# A nanobody against molybdopterin synthase sulfur carrier subunit

The target is the molybdopterin synthase sulfur carrier subunit from Bacteroidota.

Target sequence: MKLKILAFGITKDIFGTSQQEITIKDAITVQQLKSILEEEFPELKKLRSYFIAVNEEYAEEDRMITETDEIAIIPPVSGG

Starting nanobody, numbered sequentially: EVQLQASGGGFVQPGGSLRLSCAASGAISDNYLMGWFRQAPGKEREFVSAIIWDGETHHYYADSVKGRFTISRDNSKNTVYLQMNSLRAEDTATYYCAWLDLDSPDWEYNYWGQGTQVTVSS

Folding the sequences together gives this model.
């Protein structure tokens, strides 16, 4: 299945696109998605933190993701 | 710099509605997050809802408010609104508007308005 991940600002520069695609075999958690993205795009590790949104909702690390979900990387506004 | 003016708080009974507004001025960038956070006494500040503007409008919500709150942006793109419906006692908090430059290094350029009080009590 293919996941499409929306990227904004500096993450768009890291991916080189506003919509990053990854291919996965089965549904994964938010935590697993973060691990996959950081392995493929090591510059993500330079961010102190970021959140994953699933279907316009901030998602916990154990939230399951499938190919029908809309995914975005979201800044942690009080993170500075 | 960006300056934020938040308004619209008040006292309301459970099940009621309020509409918050936040107007931004100053050095507005082309790519930003603008949204709402809240802090109840004795609790940490938590995310409520935000818009990301990158040439298109994207809306995001905390799980606890999705379906009850609606965030919107006016056509001038410098003001966001939070329509809060079906209010509950646990929504009682000081609500803060925030703005963040999405192109800033490590997302460090962010600004906060003064809070507006929302009180939900019978």

All structures and binding effects here are computed predictions, and none has been measured.

## Contacts around the target's Phe8 and Pro75

The first candidate has phenylalanine in place of the nanobody's Leu102, a CDR3 residue that rests against the target's Phe8 and Pro75 and forms a backbone hydrogen bond with its Ile10. The swap is predicted to impair binding, so the starting design remains the reference. The ring keeps the packing but the hydrogen bond disappears, perhaps because extra bulk displaces the backbone.

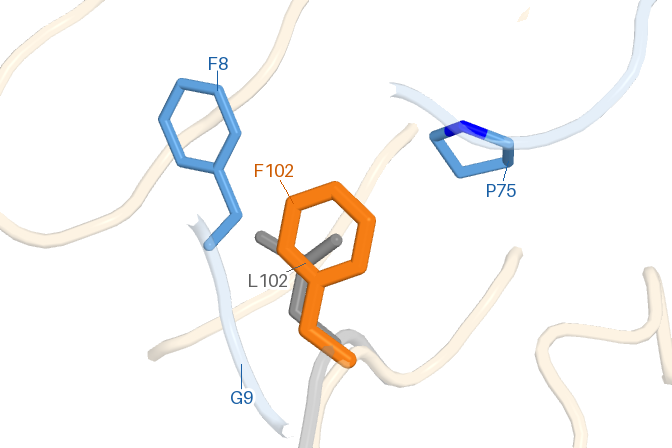
Phenylalanine (new side chain, orange) in place of Leu102 (old, gray), with the target's Phe8, Gly9 and Pro75 (blue). These views use one predicted model apiece and draw its polar contacts as dashes; some don't hold up in repeat predictions, and the text doesn't count them.

Next comes arginine in place of His58, which lies against the target's Phe8 from CDR2. Predicted binding is essentially unchanged, and the swap is not kept. Arginine adds contact with the target's Leu6 and a salt bridge to its Glu70, but shedding water from these charges may cancel the gain.

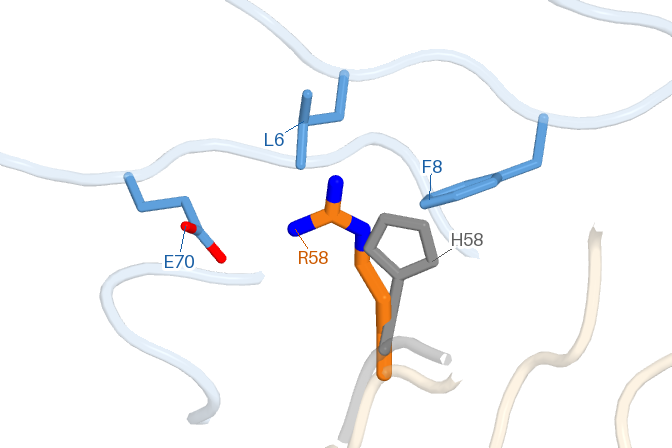
Arginine in place of His58, with the target's Leu6, Phe8 and Glu70.

One candidate combines glycine in place of Asp54, isoleucine in place of Leu102, proline in place of Ser104 and tyrosine in place of Asn110. Asp54 and Leu102 both contact the target's Phe8, while Ser104 and Asn110 only graze its Ile10 and Val77, respectively. Together they are predicted to impair binding severely. No reliable docked arrangement emerges, and no single swap can be blamed.

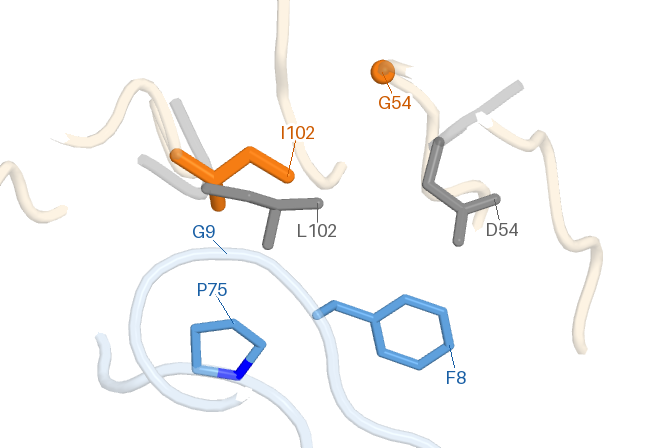
Isoleucine in place of Leu102 and glycine in place of Asp54, with the target's Phe8, Gly9 and Pro75.

Methionine in place of Leu33 alters a CDR1 contact with the target's Pro75. This is predicted to leave binding about the same, and the reference stands. Methionine, similarly sized and nonpolar, still meets Pro75, although framework Tyr61 loses its backbone hydrogen bond to the target's Tyr58.

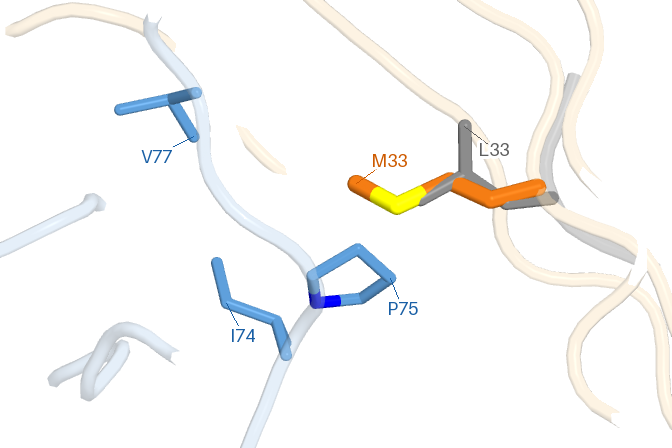
Methionine in place of Leu33, with the target's Ile74, Pro75 and Val77.

Another candidate carries phenylalanine in place of Ile52, serine in place of Ala98, lysine in place of Leu102 and asparagine in place of Trp107. Ile52 and Leu102 touch the target's Phe8, Ala98 skims its Val77, and Trp107 nestles among its Ile10, Thr11, Leu47, Tyr50, Ile74, Pro75 and Pro76. The set is predicted to impair binding greatly, with no dependable pose. Polar side chains probably suit this hydrophobic surface poorly, though the effects cannot be separated.

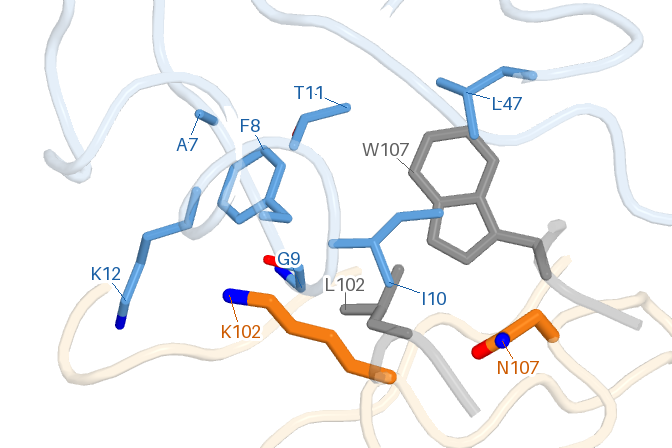
Asparagine in place of Trp107 and lysine in place of Leu102, overlaid on the reference pose beside the target's Ala7 to Lys12 and Leu47.

## CDR3 and the neighbouring loops

Aspartate in place of Ser104 changes a CDR3 residue that only brushes the target's Ile10. It is predicted to improve binding, and this candidate becomes the reference. Aspartate makes the same marginal contact, so the contacts do not explain the gain.

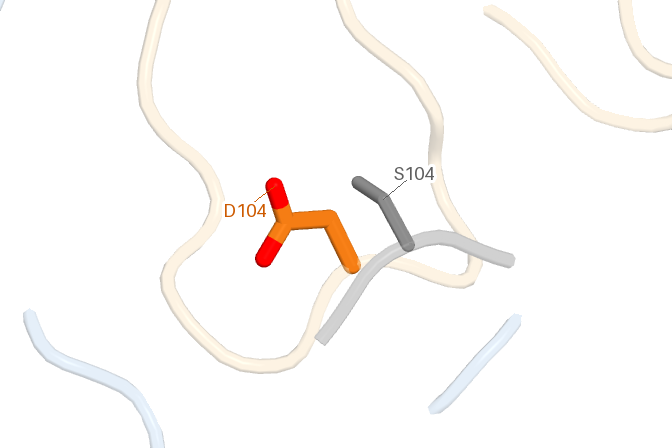
Aspartate in place of Ser104, with no target residue near enough to draw.

Phenylalanine in place of Leu33, glutamine in place of Asp54 and asparagine in place of Tyr109 arrive together. The old residues touch the target's Pro75, Phe8 and Pro76, respectively, and Tyr109 also hydrogen-bonds to the Pro76 backbone. Predicted binding hardly moves, so the reference stays. Asn109 makes no lasting contact, but Gln54 hydrogen-bonds to the backbone of the target's Ala7 and Gly9, and the nanobody's Glu108 to the target's Ser49. Gains and losses may balance.

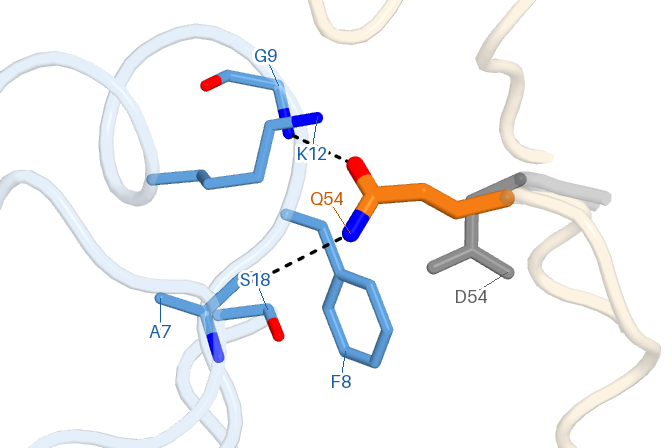
Glutamine in place of Asp54, with the target's Ala7, Phe8, Gly9 and Lys12.

The next candidate has glutamate in place of Leu100, asparagine in place of Asp103 and leucine in place of Asp106. Leu100 leans on the target's Pro75, Asp103 sits near its like-charged Asp13, and Asp106 grazes its Arg48. The combination is predicted to impair binding and is dropped. The charge repulsion goes, but Glu100 scarcely reaches Pro75, and framework Phe37 leaves the target's Ser78. Although Tyr109 now meets Pro75, losing leucine's nonpolar contact may outweigh any benefit.

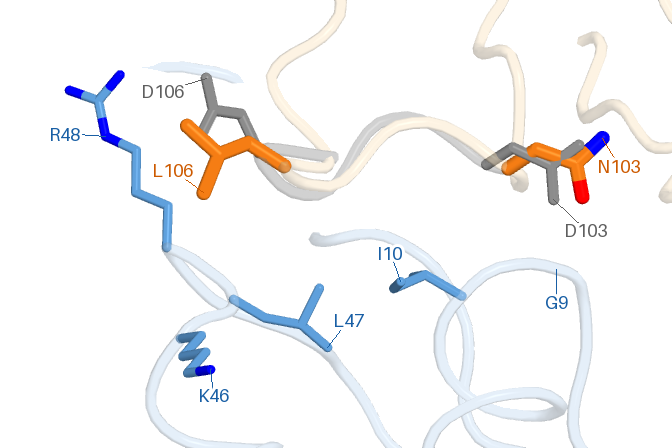
Asparagine in place of Asp103 and leucine in place of Asp106, with the target's Gly9, Ile10, Lys46, Leu47 and Arg48.

Valine in place of Leu33, glutamate in place of Ile52, asparagine in place of Asp54 and asparagine in place of Asp104 span all the CDRs. Leu33 contacts the target's Pro75, Ile52 its Phe8 and Ile74, Asp54 its Phe8, and Asp104, faintly, its Ile10. This candidate is predicted to impair binding sharply and finds no convincing pose. A charge at 52, against nonpolar residues, is one plausible cause.

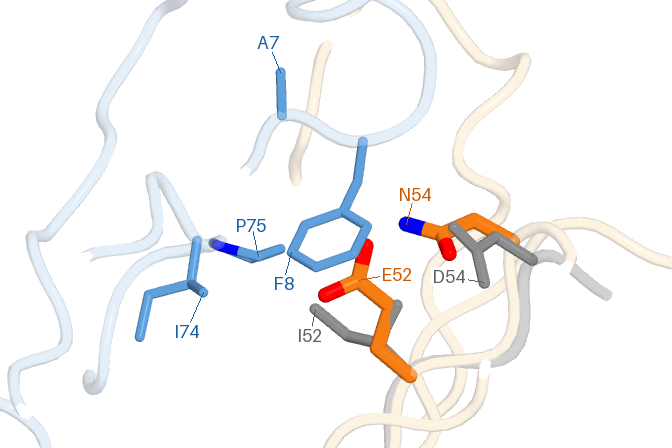
Glutamate in place of Ile52 and asparagine in place of Asp54, overlaid on the reference pose with the target's Ala7, Phe8, Ile74 and Pro75.

Phenylalanine in place of Trp107 puts a smaller aromatic in the hydrophobic patch around the target's Ile10, Leu47, Tyr50 and Ile73 to Pro75. Even alone, it is predicted to impair binding greatly. The ring no longer reaches Leu47 or Ile73, while the nanobody's Tyr109 and Phe37 lose the target's Pro76 and Ser78. Tryptophan's full size seems necessary to fill the site and seat the loop.

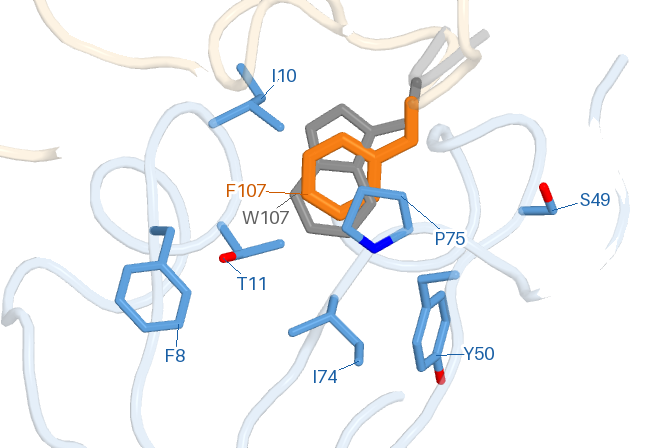
Phenylalanine in place of Trp107, with the target's Ile10, Thr11, Tyr50, Ile74 and Pro75.

A further candidate brings serine in place of Asn31, glutamate in place of Asp106 and arginine in place of Tyr109. Asn31 has no stable contact, Asp106 skims the target's Arg48, and Tyr109 holds its Pro76. These swaps are predicted to impair binding. Glu106 gains a backbone hydrogen bond with Arg48, but Arg109 engages nothing consistently and Phe37 again leaves the target's Ser78. Losing the Pro76 contact may be the cost.

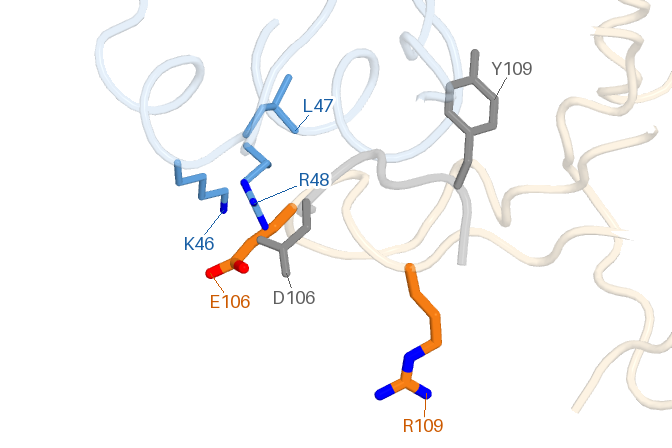
Arginine in place of Tyr109 and glutamate in place of Asp106, with the reference overlaid on the new pose near the target's Lys46, Leu47 and Arg48.

Histidine in place of Tyr109 changes only that partner of the target's Pro76. It is predicted to impair binding, and the reference holds. The shorter side chain makes no lasting contact, and Phe37 loses the target's Ser78. Tyrosine's reach apparently helps, though the earlier asparagine candidate suggests that other contacts can compensate.

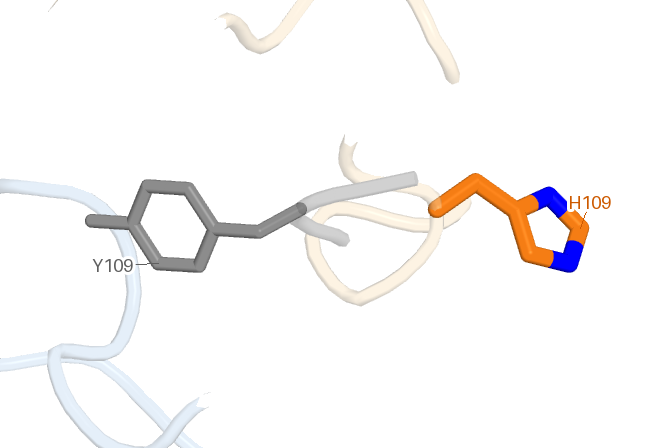
Histidine in place of Tyr109, with the reference overlaid on the new pose and no target residue near enough to draw.

## Around the target's Ile10 and Lys46 to Arg48

Serine in place of Leu33, serine in place of Asp104, tyrosine in place of Pro105 and histidine in place of Asn110 form the next candidate. Leu33 rests on the target's Pro75, Asp104 grazes its Ile10, Pro105 skims its Ile10 and Lys46 to Arg48, and Asn110 has no regular partner. The set is predicted to improve binding and becomes the reference.

Tyr105 lies against the target's Ile10, Lys46 and Leu47 and forms a backbone hydrogen bond with its Arg48, which also gains a salt bridge from Asp106. The nanobody's Asn31 and Ile52 pick up the target's Gly9 and Pro75. The other new side chains touch only lightly, and the Phe37 contact with Ser78, the Asp54 contact with Phe8 and the Tyr109 hydrogen bond lapse. Tyr105 is the likeliest contributor, but it is never tested alone.

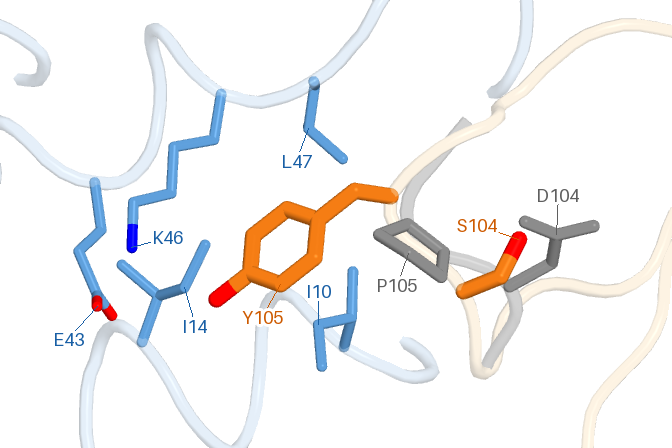
Tyrosine in place of Pro105 and serine in place of Asp104, with the target's Ile10, Ile14, Glu43, Lys46 and Leu47.

Glycine in place of Glu108 removes a side chain that forms a salt bridge with the target's Arg48. The swap is predicted to impair binding. Phe37 regains the target's Ser78, but glycine makes no stable contact, suggesting that the charge pair matters. Glycine may also loosen the loop.

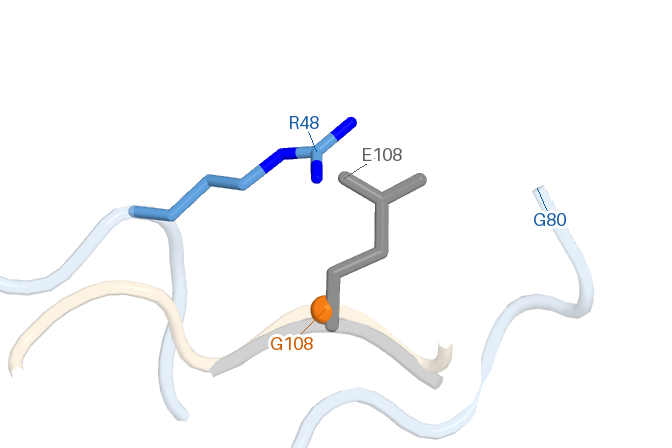
Glycine in place of Glu108, with the target's Arg48 and Gly80.

Tryptophan in place of Leu100, valine in place of Trp107 and tryptophan in place of Glu108 alter contacts with the target's Pro75, hydrophobic patch and Arg48, respectively. Jointly they are predicted to impair binding drastically, leaving no trustworthy pose. This fits the earlier losses at 107 and 108, and tryptophans nearby do not appear to compensate.

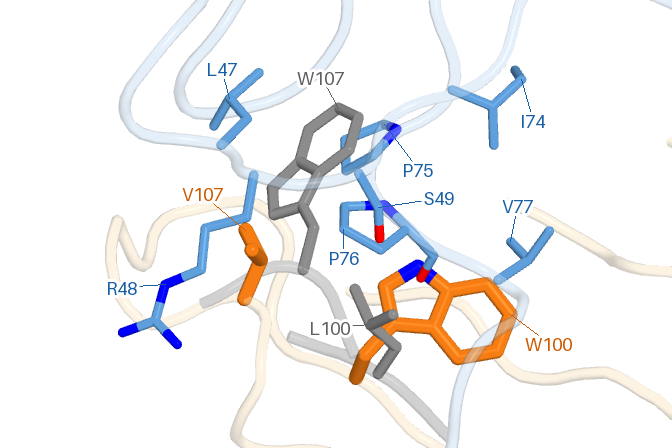
Valine in place of Trp107 and tryptophan in place of Leu100, with the target's Leu47 to Ser49 and Ile74 to Val77.

Proline in place of Leu102 changes the residue that touches the target's Pro75 and pairs with its Ile10 backbone. This is predicted to impair binding severely, and no credible pose forms. Proline lacks an amide hydrogen and restricts the backbone, either of which could break the pairing.

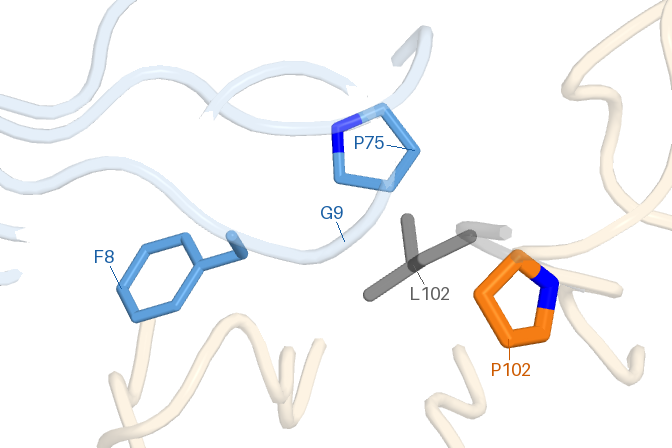
Proline in place of Leu102, overlaid on the reference pose with the target's Phe8, Gly9 and Pro75.

## CDR1 and CDR2

Isoleucine in place of Asn31, serine in place of Trp53 and tyrosine in place of His58 come as a set. Asn31 touches the target's Gly9, Trp53 has no consistent contact, and His58 lies on the target's Phe8. The candidate is predicted to improve binding and becomes the reference.

Tyr58 spreads across the target's Leu6, Phe8, Ala53, Glu56 and Ala72, whereas Ile31 and Ser53 add little contact. The nanobody's Asp54 gains the target's Lys12 and a hydrogen bond to its Gly9 backbone, Phe37 recovers Ser78, and Ile52 loses Pro75. A broad ring probably suits this largely nonpolar surface better than histidine or arginine, though no candidate isolates it.

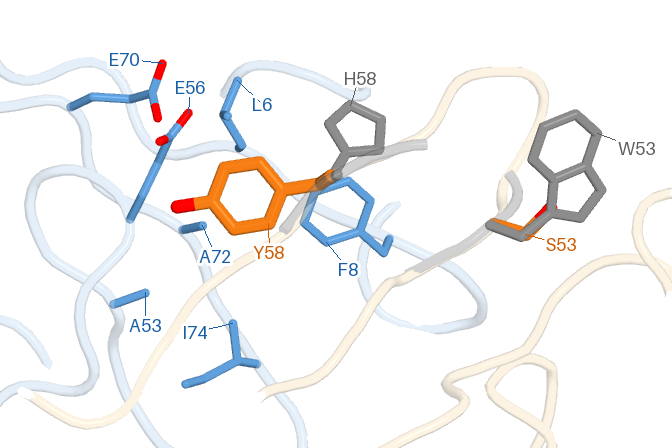
Tyrosine in place of His58 and serine in place of Trp53, with the target's Leu6, Phe8, Ala53, Glu56 and Ala72.

## What the target wants

This reference is the best design overall, predicted to bind far better than the start, with a confidently modelled interface. It carries Ile31, Ser33, Ser53, Tyr58, Tyr105 and His110, with position 104 back to serine.

Final nanobody: EVQLQASGGGFVQPGGSLRLSCAASGAISDIYSMGWFRQAPGKEREFVSAIISDGETYHYYADSVKGRFTISRDNSKNTVYLQMNSLRAEDTATYYCAWLDLDSYDWEYHYWGQGTQVTVSS

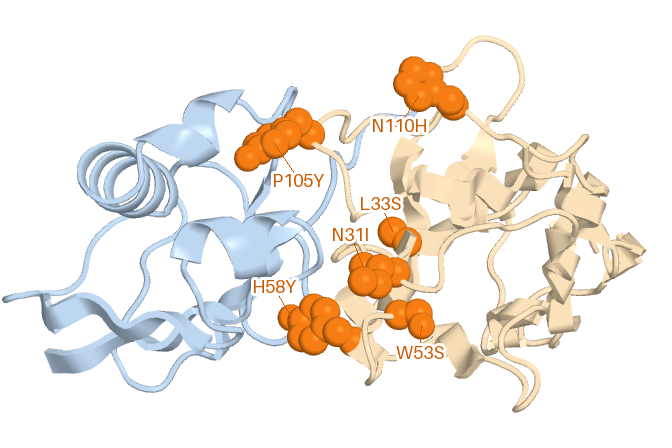
The final complex, with the target pale blue, the nanobody pale orange and side chains that differ from the start as orange spheres.

The predictions favor tryptophan at nanobody position 107, filling the hydrophobic patch, and leucine at 102, pairing with the target's Ile10 backbone. They also favor glutamate at 108 facing the target's Arg48, and tyrosine at 109 beside its Pro75 and Pro76. Evidence from combined swaps supports tyrosines at 58 and 105 and nonpolar residues at 52 and 100, while position 33 looks tolerant. Framework Tyr60, Tyr61 and Lys66 engage the target's Asn55 to Tyr58 stretch but are never varied.

The predictions argue against shrinking Trp107, putting proline or a bulky ring at 102, removing the acid at 108 and, more tentatively, placing charges against the target's Phe8 and Pro75.